Substitutions in a minibinder against MoaD

The target was molybdenum cofactor biosynthesis protein MoaD from Actinomycetaceae.

Target sequence: MATIRFFAGAAEAAGRSTVSVESAPTVARLLQQVSEGNDVLEKVISRSLLLAEGKKVLPTDSAESIDTLDVLPPFAGG

Starting binder sequence: HLSPKERARRQQAQALGPIAIDAIEKRKKKLSPKAVKEIIRIAERLKAPRSDKEALKLLKKLARALKKNGVEFDLEVVEQVEEGFNQ

Here is the predicted structure of the unmutated complex.
Amino acid sequence: MATIRFFAGAAEAAGRSTVSVESAPTVARLLQQVSEGNDVLEKVISRSLLLAEGKKVLPTDSAESIDTLDVLPPFAGG
Amino acid sequence: HLSPKERARRQQAQALGPIAIDAIEKRKKKLSPKAVKEIIRIAERLKAPRSDKEALKLLKKLARALKKNGVEFDLEVVEQVEEGFNQ
């Protein structure tokens, strides 16, 4: 099991701030469990910074050891 | 009242509170108790800053404390959020 935390506009798109999902091989696969069928959330995620333990991760990175994944939308002011 | 852009940057700053707390909790066995206490204190205040000025001050304190203690944290993310307050 892993926890995904959605912040700011990502939480609005997801309809909740925290979700528990089954572990997955990659960060992308982890996020798909929540974003499948939600085009708005998929778009927000594609633009967001993804962080694990305060370090940036990529969708292709391994997620098997990720306990908490943080989804932070991009800087709004640009 | 806050514009959507102003709200978004305040929310980004606030998000770094819980993100930093999780990062520190995962590493606390490798950090001095003093470093853990210092960083968590800053991150907890960052969850609910009273103003944009306070948020910016806390972001700068957070970045300095993380760097000073050698915490493996993406400081560019913190700096990017700081820059949003100077736009």

All structures and outcomes here were computed, and none was checked by experiment.

The first design combined p.Ile19Val and p.Asp22Tyr in binder helix 1. In the starting parent, Ile19 packed against target Phe7, Leu51 and Asp70, and Asp22 lay near the like-charged target Asp70. Predicted binding was reduced, and the parent stayed. Tyr22 hydrogen-bonded to target Asp67 and Thr68, but Val19 no longer reached Leu51. Either the lost packing or the bulky ring may have been responsible.

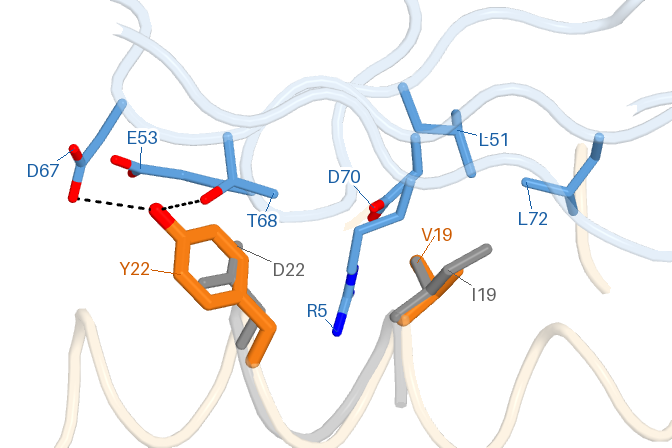
p.Ile19Val and p.Asp22Tyr, with old side chains gray, new ones orange, and target residues including Leu51, Thr68 and Asp70 blue. The close-ups each come from a single predicted structure, whose polar contacts are dashed; the discussion ignores those that don't recur across predictions.

Next, p.Pro18Thr replaced a helix 1 proline that rested on target Phe7 and hydrogen-bonded through its backbone to target Arg5. This was a poorer predicted binder and was dropped. Thr18 kept the Phe7 contact but lost the hydrogen bond, a possible cost in this parent, although binder Asp22 gained a salt bridge to Arg5.

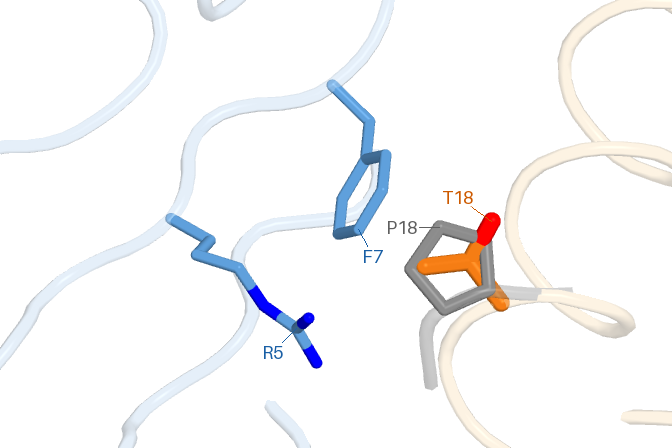
p.Pro18Thr beside target Arg5 and Phe7.

In helix 3, p.Lys57Arg changed a residue with no lasting target contact. Predicted binding was unchanged, so lysine stayed. Arginine likewise stood clear of the target, which probably explained the result.

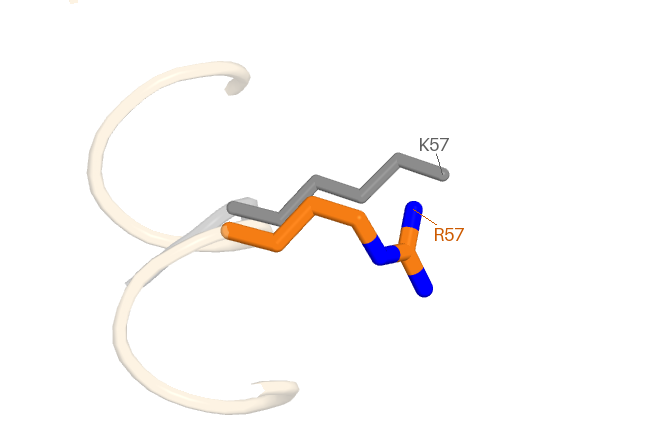
p.Lys57Arg, with no target residue nearby.

The substitutions p.Arg9Met and p.Lys26Gln came together in helix 1. Arg9 had grazed target Phe75, while Lys26 lay against target Glu53 and formed a salt bridge with target Asp67. The pair was predicted to impair binding severely and was discarded. Met9 made no steady contact, and Gln26 kept only Glu53. Both removed a positive charge, so the damage could not be assigned to the lost salt bridge alone.

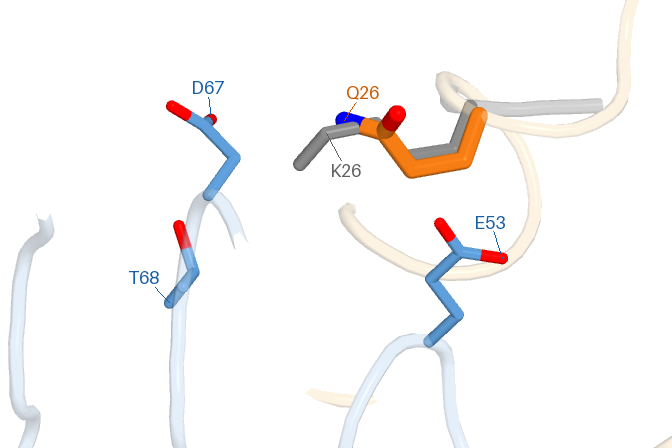
p.Lys26Gln near target Glu53, Asp67 and Thr68.

With p.Asp22Thr, the binder aspartate near target Asp70 was changed alone. The design was predicted to bind more tightly and became the parent. Thr22 hydrogen-bonded to target Arg5 and packed against target Glu53 and Thr68. A small, neutral hydroxyl side chain probably relieved the charge repulsion while still suiting this polar patch.

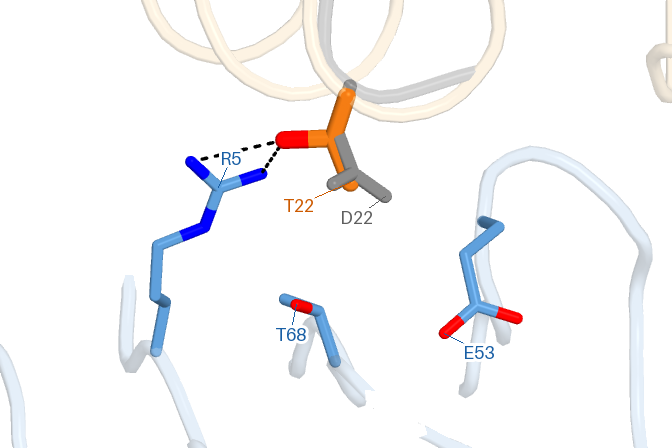
p.Asp22Thr among target Arg5, Glu53 and Thr68.

In helix 4, p.Val81Ile lengthened a side chain that had no steady partner on the target. It made no appreciable difference to predicted binding and was not kept. Ile81 only brushed target Leu72, apparently too lightly to matter.

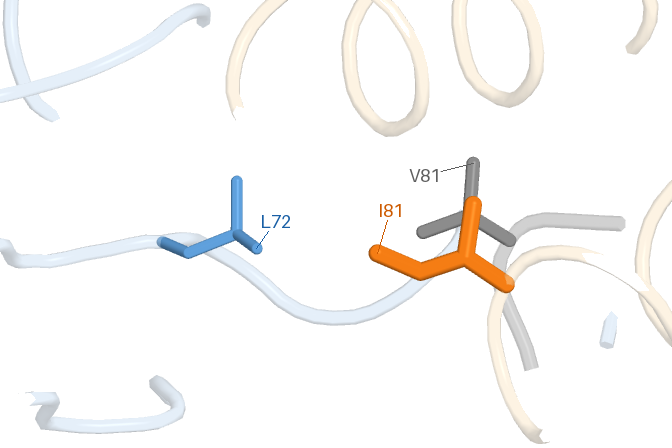
p.Val81Ile near target Leu72.

The substitution p.Gln12Ala shortened a helix 1 residue that packed against target Phe75 and hydrogen-bonded to the backbone of target Pro73, Pro74 and Phe75. Predicted binding was improved, and Ala12 was carried forward. Alanine kept the Phe75 contact without those bonds, and binder Gln80 now met the ring as binder Arg9 left it. A small side chain may have let Phe75 settle between helices 1 and 4.

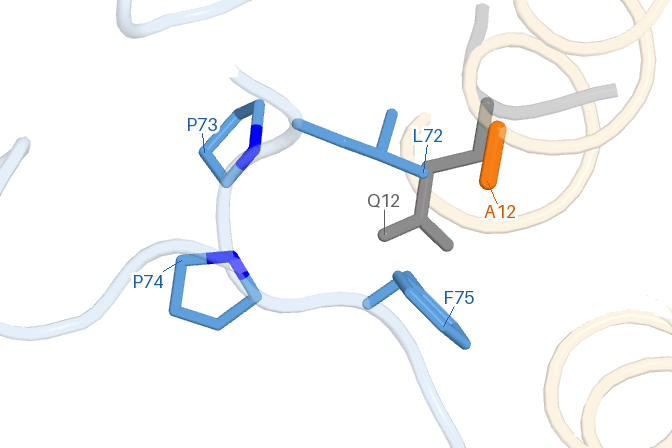
p.Gln12Ala beside target Leu72, Pro73, Pro74 and Phe75.

On this parent, p.Lys57Arg was tried again, with Lys57 still outside the interface. Predicted binding stayed level, and the substitution was left out. Arg57 again found no target partner.

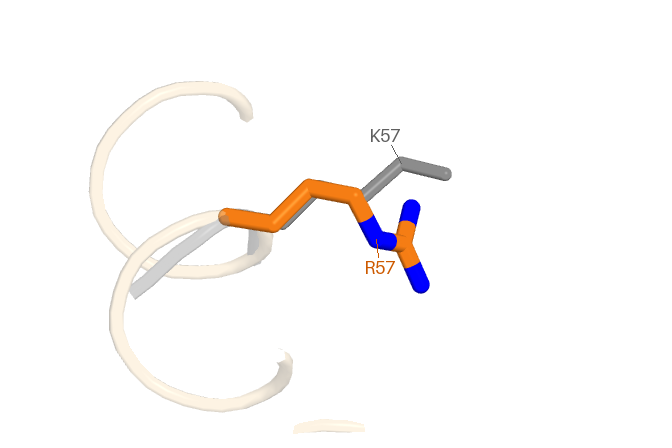
p.Lys57Arg, with no target residue close enough to draw.

Also repeated was p.Val81Ile, now that Val81 packed against target Phe75. The design was neither a better nor a poorer predicted binder, so valine remained. Ile81 made the same contact, suggesting that either branched hydrophobic residue sufficed.

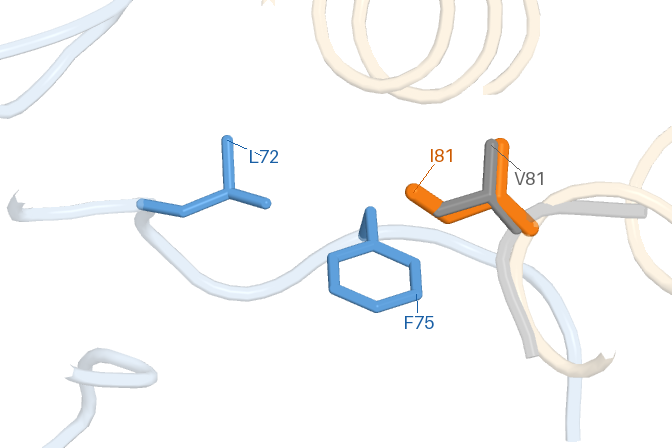
p.Val81Ile near target Leu72 and Phe75.

At the binder's C terminus, p.Gln87Leu replaced a glutamine that lightly touched target Gly77. The design was predicted to bind more weakly and was set aside. Leu87 had no steady contact, and the binder shifted: its Ala15 and Ile19 met target Leu72, while its Pro18 and Thr22 lost target Phe7 and Thr68, respectively. The shift may have been the cost, though the contacts did not reveal its cause.

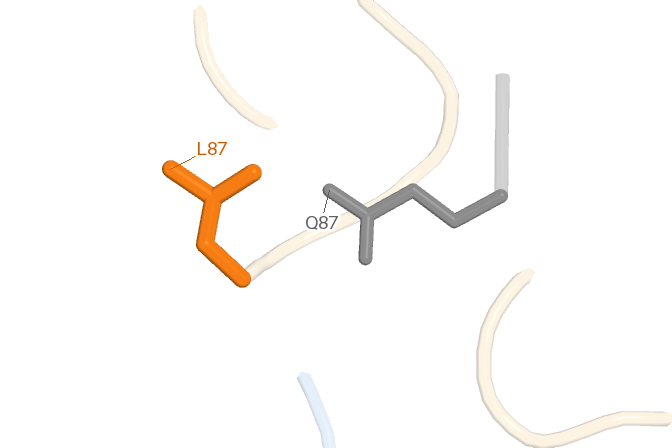
p.Gln87Leu, with the old binder laid onto the new pose.

Another design paired p.Pro18Thr with p.Lys26Arg. Pro18 contacted target Arg5 and Phe7, while Lys26 formed salt bridges with target Glu53 and Asp67 and hydrogen-bonded to the backbone of target Ser65. Predicted binding was greatly reduced, and neither was kept. Arg26 retained the salt bridges, but the bonds from position 18 to Arg5 and from position 26 to Ser65 disappeared, as did binder Arg27's packing against Glu53. Preserving charge was apparently not enough.

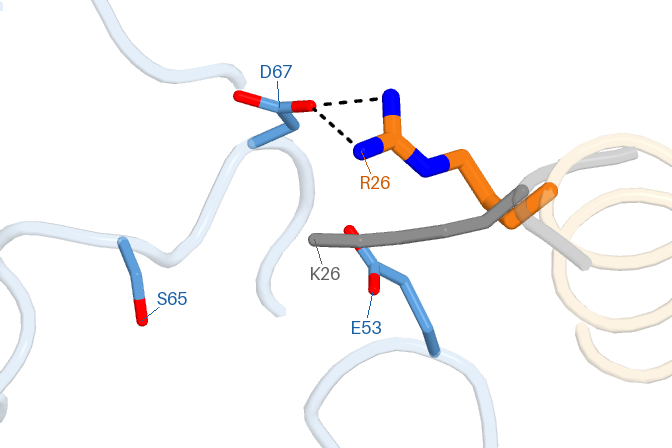
p.Lys26Arg among target Glu53, Ser65 and Asp67.

Then p.Lys26Tyr altered the same lysine, alongside p.Glu72Gln at a binder loop residue resting on target Lys55. Predicted binding was essentially unchanged, and the parent stood. Tyr26 kept only its packing against target Glu53, and Gln72 still touched Lys55. The salt bridges at position 26 therefore seemed dispensable in this combination, perhaps because the ring's packing compensated.

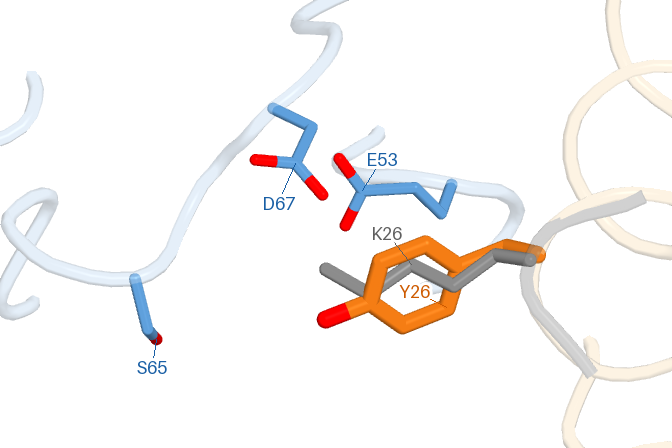
p.Lys26Tyr near target Glu53, Ser65 and Asp67.

The next design joined p.Lys26Arg to p.Asp74Arg. Lys26 held its contacts with target Glu53, Ser65 and Asp67, while loop residue Asp74 touched target Lys56 and shared a backbone hydrogen bond with target Gly54. This was a far poorer predicted binder and was rejected. Arg26 again lost Ser65. Arg74 exchanged the Gly54 bond for one to the Glu53 backbone and lay against target Gly54 and Lys55. Positive charge beside the target's lysines may have hurt, but neither substitution was tested alone.

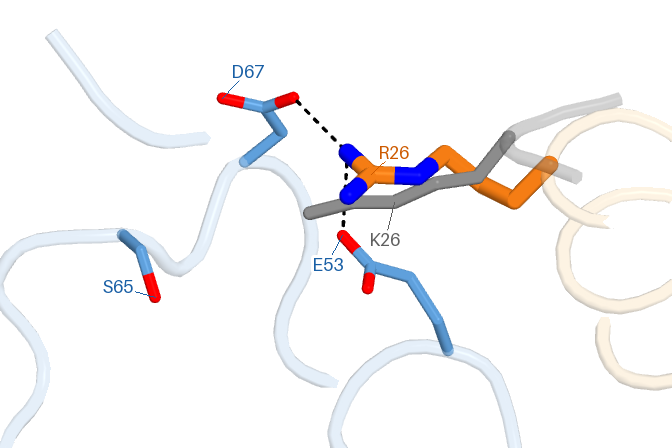
p.Lys26Arg beside target Glu53, Ser65 and Asp67.

With p.Glu72Asp, the binder loop residue against target Lys55 was shortened. Predicted binding held steady, and glutamate stayed. Asp72 formed a salt bridge with Lys55, perhaps offset by lost packing of binder Arg27 and Asp74 against target Glu53 and Lys56, respectively.

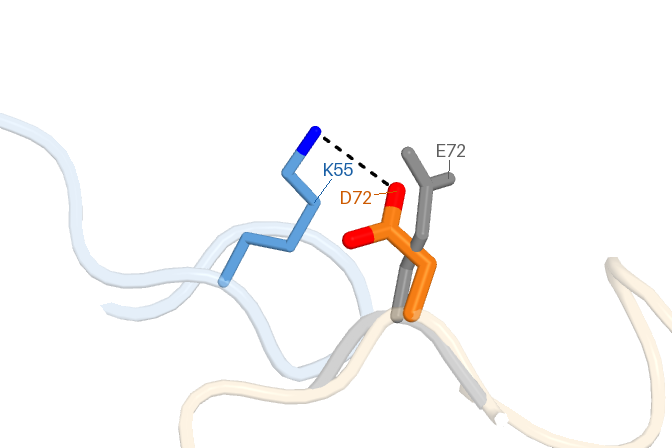
p.Glu72Asp beside target Lys55.

In helix 1, p.Ala15Gly removed a methyl group that sat against target Phe7. It was predicted to impair binding and was not retained. Gly15 only skimmed target Phe7 and Leu72, and binder Lys26 lost its bonds to target Glu53 and Ser65. Glycine probably gave up hydrophobic packing and may also have loosened the helix.

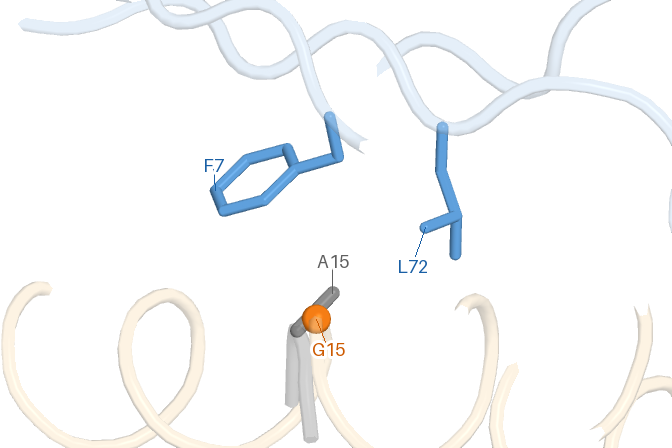
p.Ala15Gly near target Phe7 and Leu72.

Aromatic residues entered helix 1 through p.Ala8Tyr and p.Thr22Trp. Binder Ala8 had packed against target Phe75, while Thr22 touched target Thr68 and hydrogen-bonded to target Arg5. The design was predicted to bind much more weakly and was dropped. Tyr8 scarcely reached Phe75, and Trp22 lay on target Glu53 and Thr68 without the Arg5 bond. Excess bulk at either site was a plausible cause.

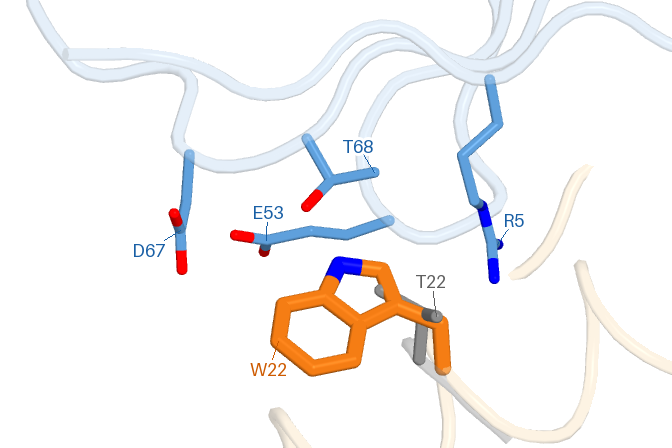
p.Thr22Trp among target Arg5, Glu53, Asp67 and Thr68.

The substitution p.Pro18Thr returned with p.Gly84Ala in helix 4. Pro18 contacted target Arg5 and Phe7, and Gly84 grazed target Ala76. The pair was predicted to improve binding and formed the new parent. Thr18 kept only Phe7, Ala84 brushed target Phe75, and binder Ile19 lost target Leu51. These contacts did not explain the gain. Replacing proline and glycine may have steadied the helices, but Thr18 had featured in poorer designs, and Ala84 was never tested alone.

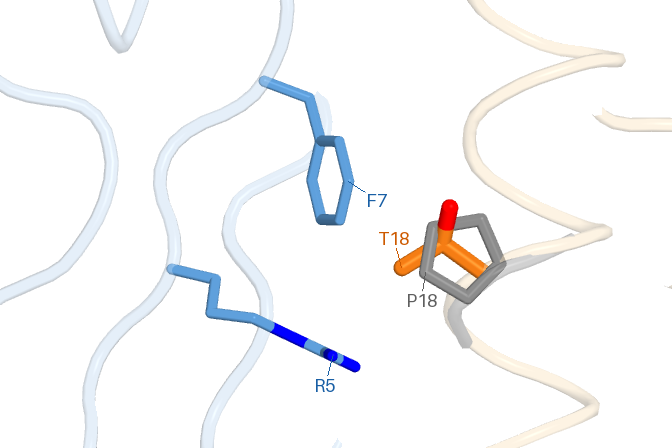
p.Pro18Thr near target Arg5 and Phe7.

In helix 1, p.Gln11Met and p.Ala12Ile changed residues lying against target Ala8 and Phe75, respectively. Predicted binding was reduced, so the parent was retained. Met11 kept its contact, while Ile12 spread across target Leu72, Pro73 and Phe75. Binder Ile19 regained target Leu51, but binder Lys26 lost target Ser65. The result fitted a preference for a small residue at position 12, although methionine could also have contributed.

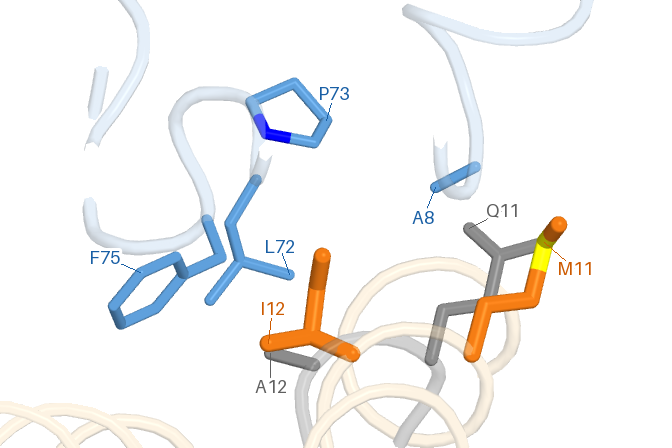
p.Gln11Met and p.Ala12Ile near target Ala8, Leu72, Pro73 and Phe75.

The best design carried p.Gln12Ala, p.Pro18Thr, p.Asp22Thr and p.Gly84Ala. It was a far better predicted binder than the start, with a confidently modelled interface.

Final binder sequence: HLSPKERARRQAAQALGTIAITAIEKRKKKLSPKAVKEIIRIAERLKAPRSDKEALKLLKKLARALKKNGVEFDLEVVEQVEEAFNQ

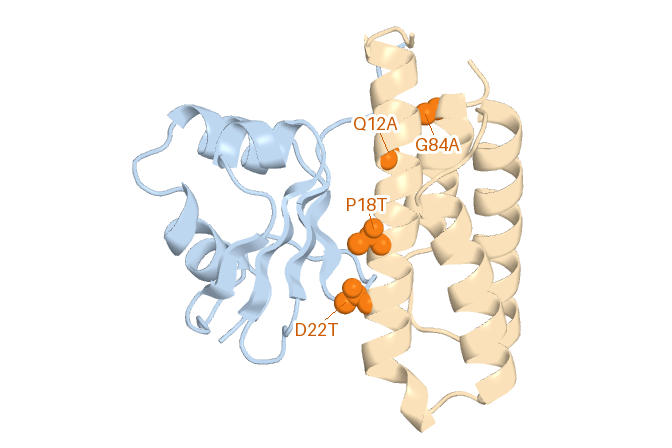
The final complex, with the target pale blue, the binder pale orange and the substituted side chains as orange spheres.

Overall, the predictions favored compact side chains around the target's phenylalanines: binder Ala15, Thr18 and Ile19 against Phe7, and binder Ala12 against Phe75, joined there by Gln80 and Val81. Binder Val77 covered target Leu49 and Leu51. At binder position 22, they favored a small, neutral residue able to hydrogen-bond to target Arg5 without repelling Asp70. Binder Lys26 and Arg27 faced the acidic patch around target Glu53, while the binder's acidic loop, Glu72 to Asp74, followed target Gly54 to Lys56.

The predictions disfavored glycine at binder position 15, aspartate at 22 and leucine at 87. Bulky residues at 8, 12 or 22, glutamine or arginine at 26, and arginine at 74 also appeared in poorer predicted binders, though only within paired substitutions. Conservative changes at 57, 72 and 81 made little difference, and threonine at 18 was favored only in the design that also carried alanine at 84.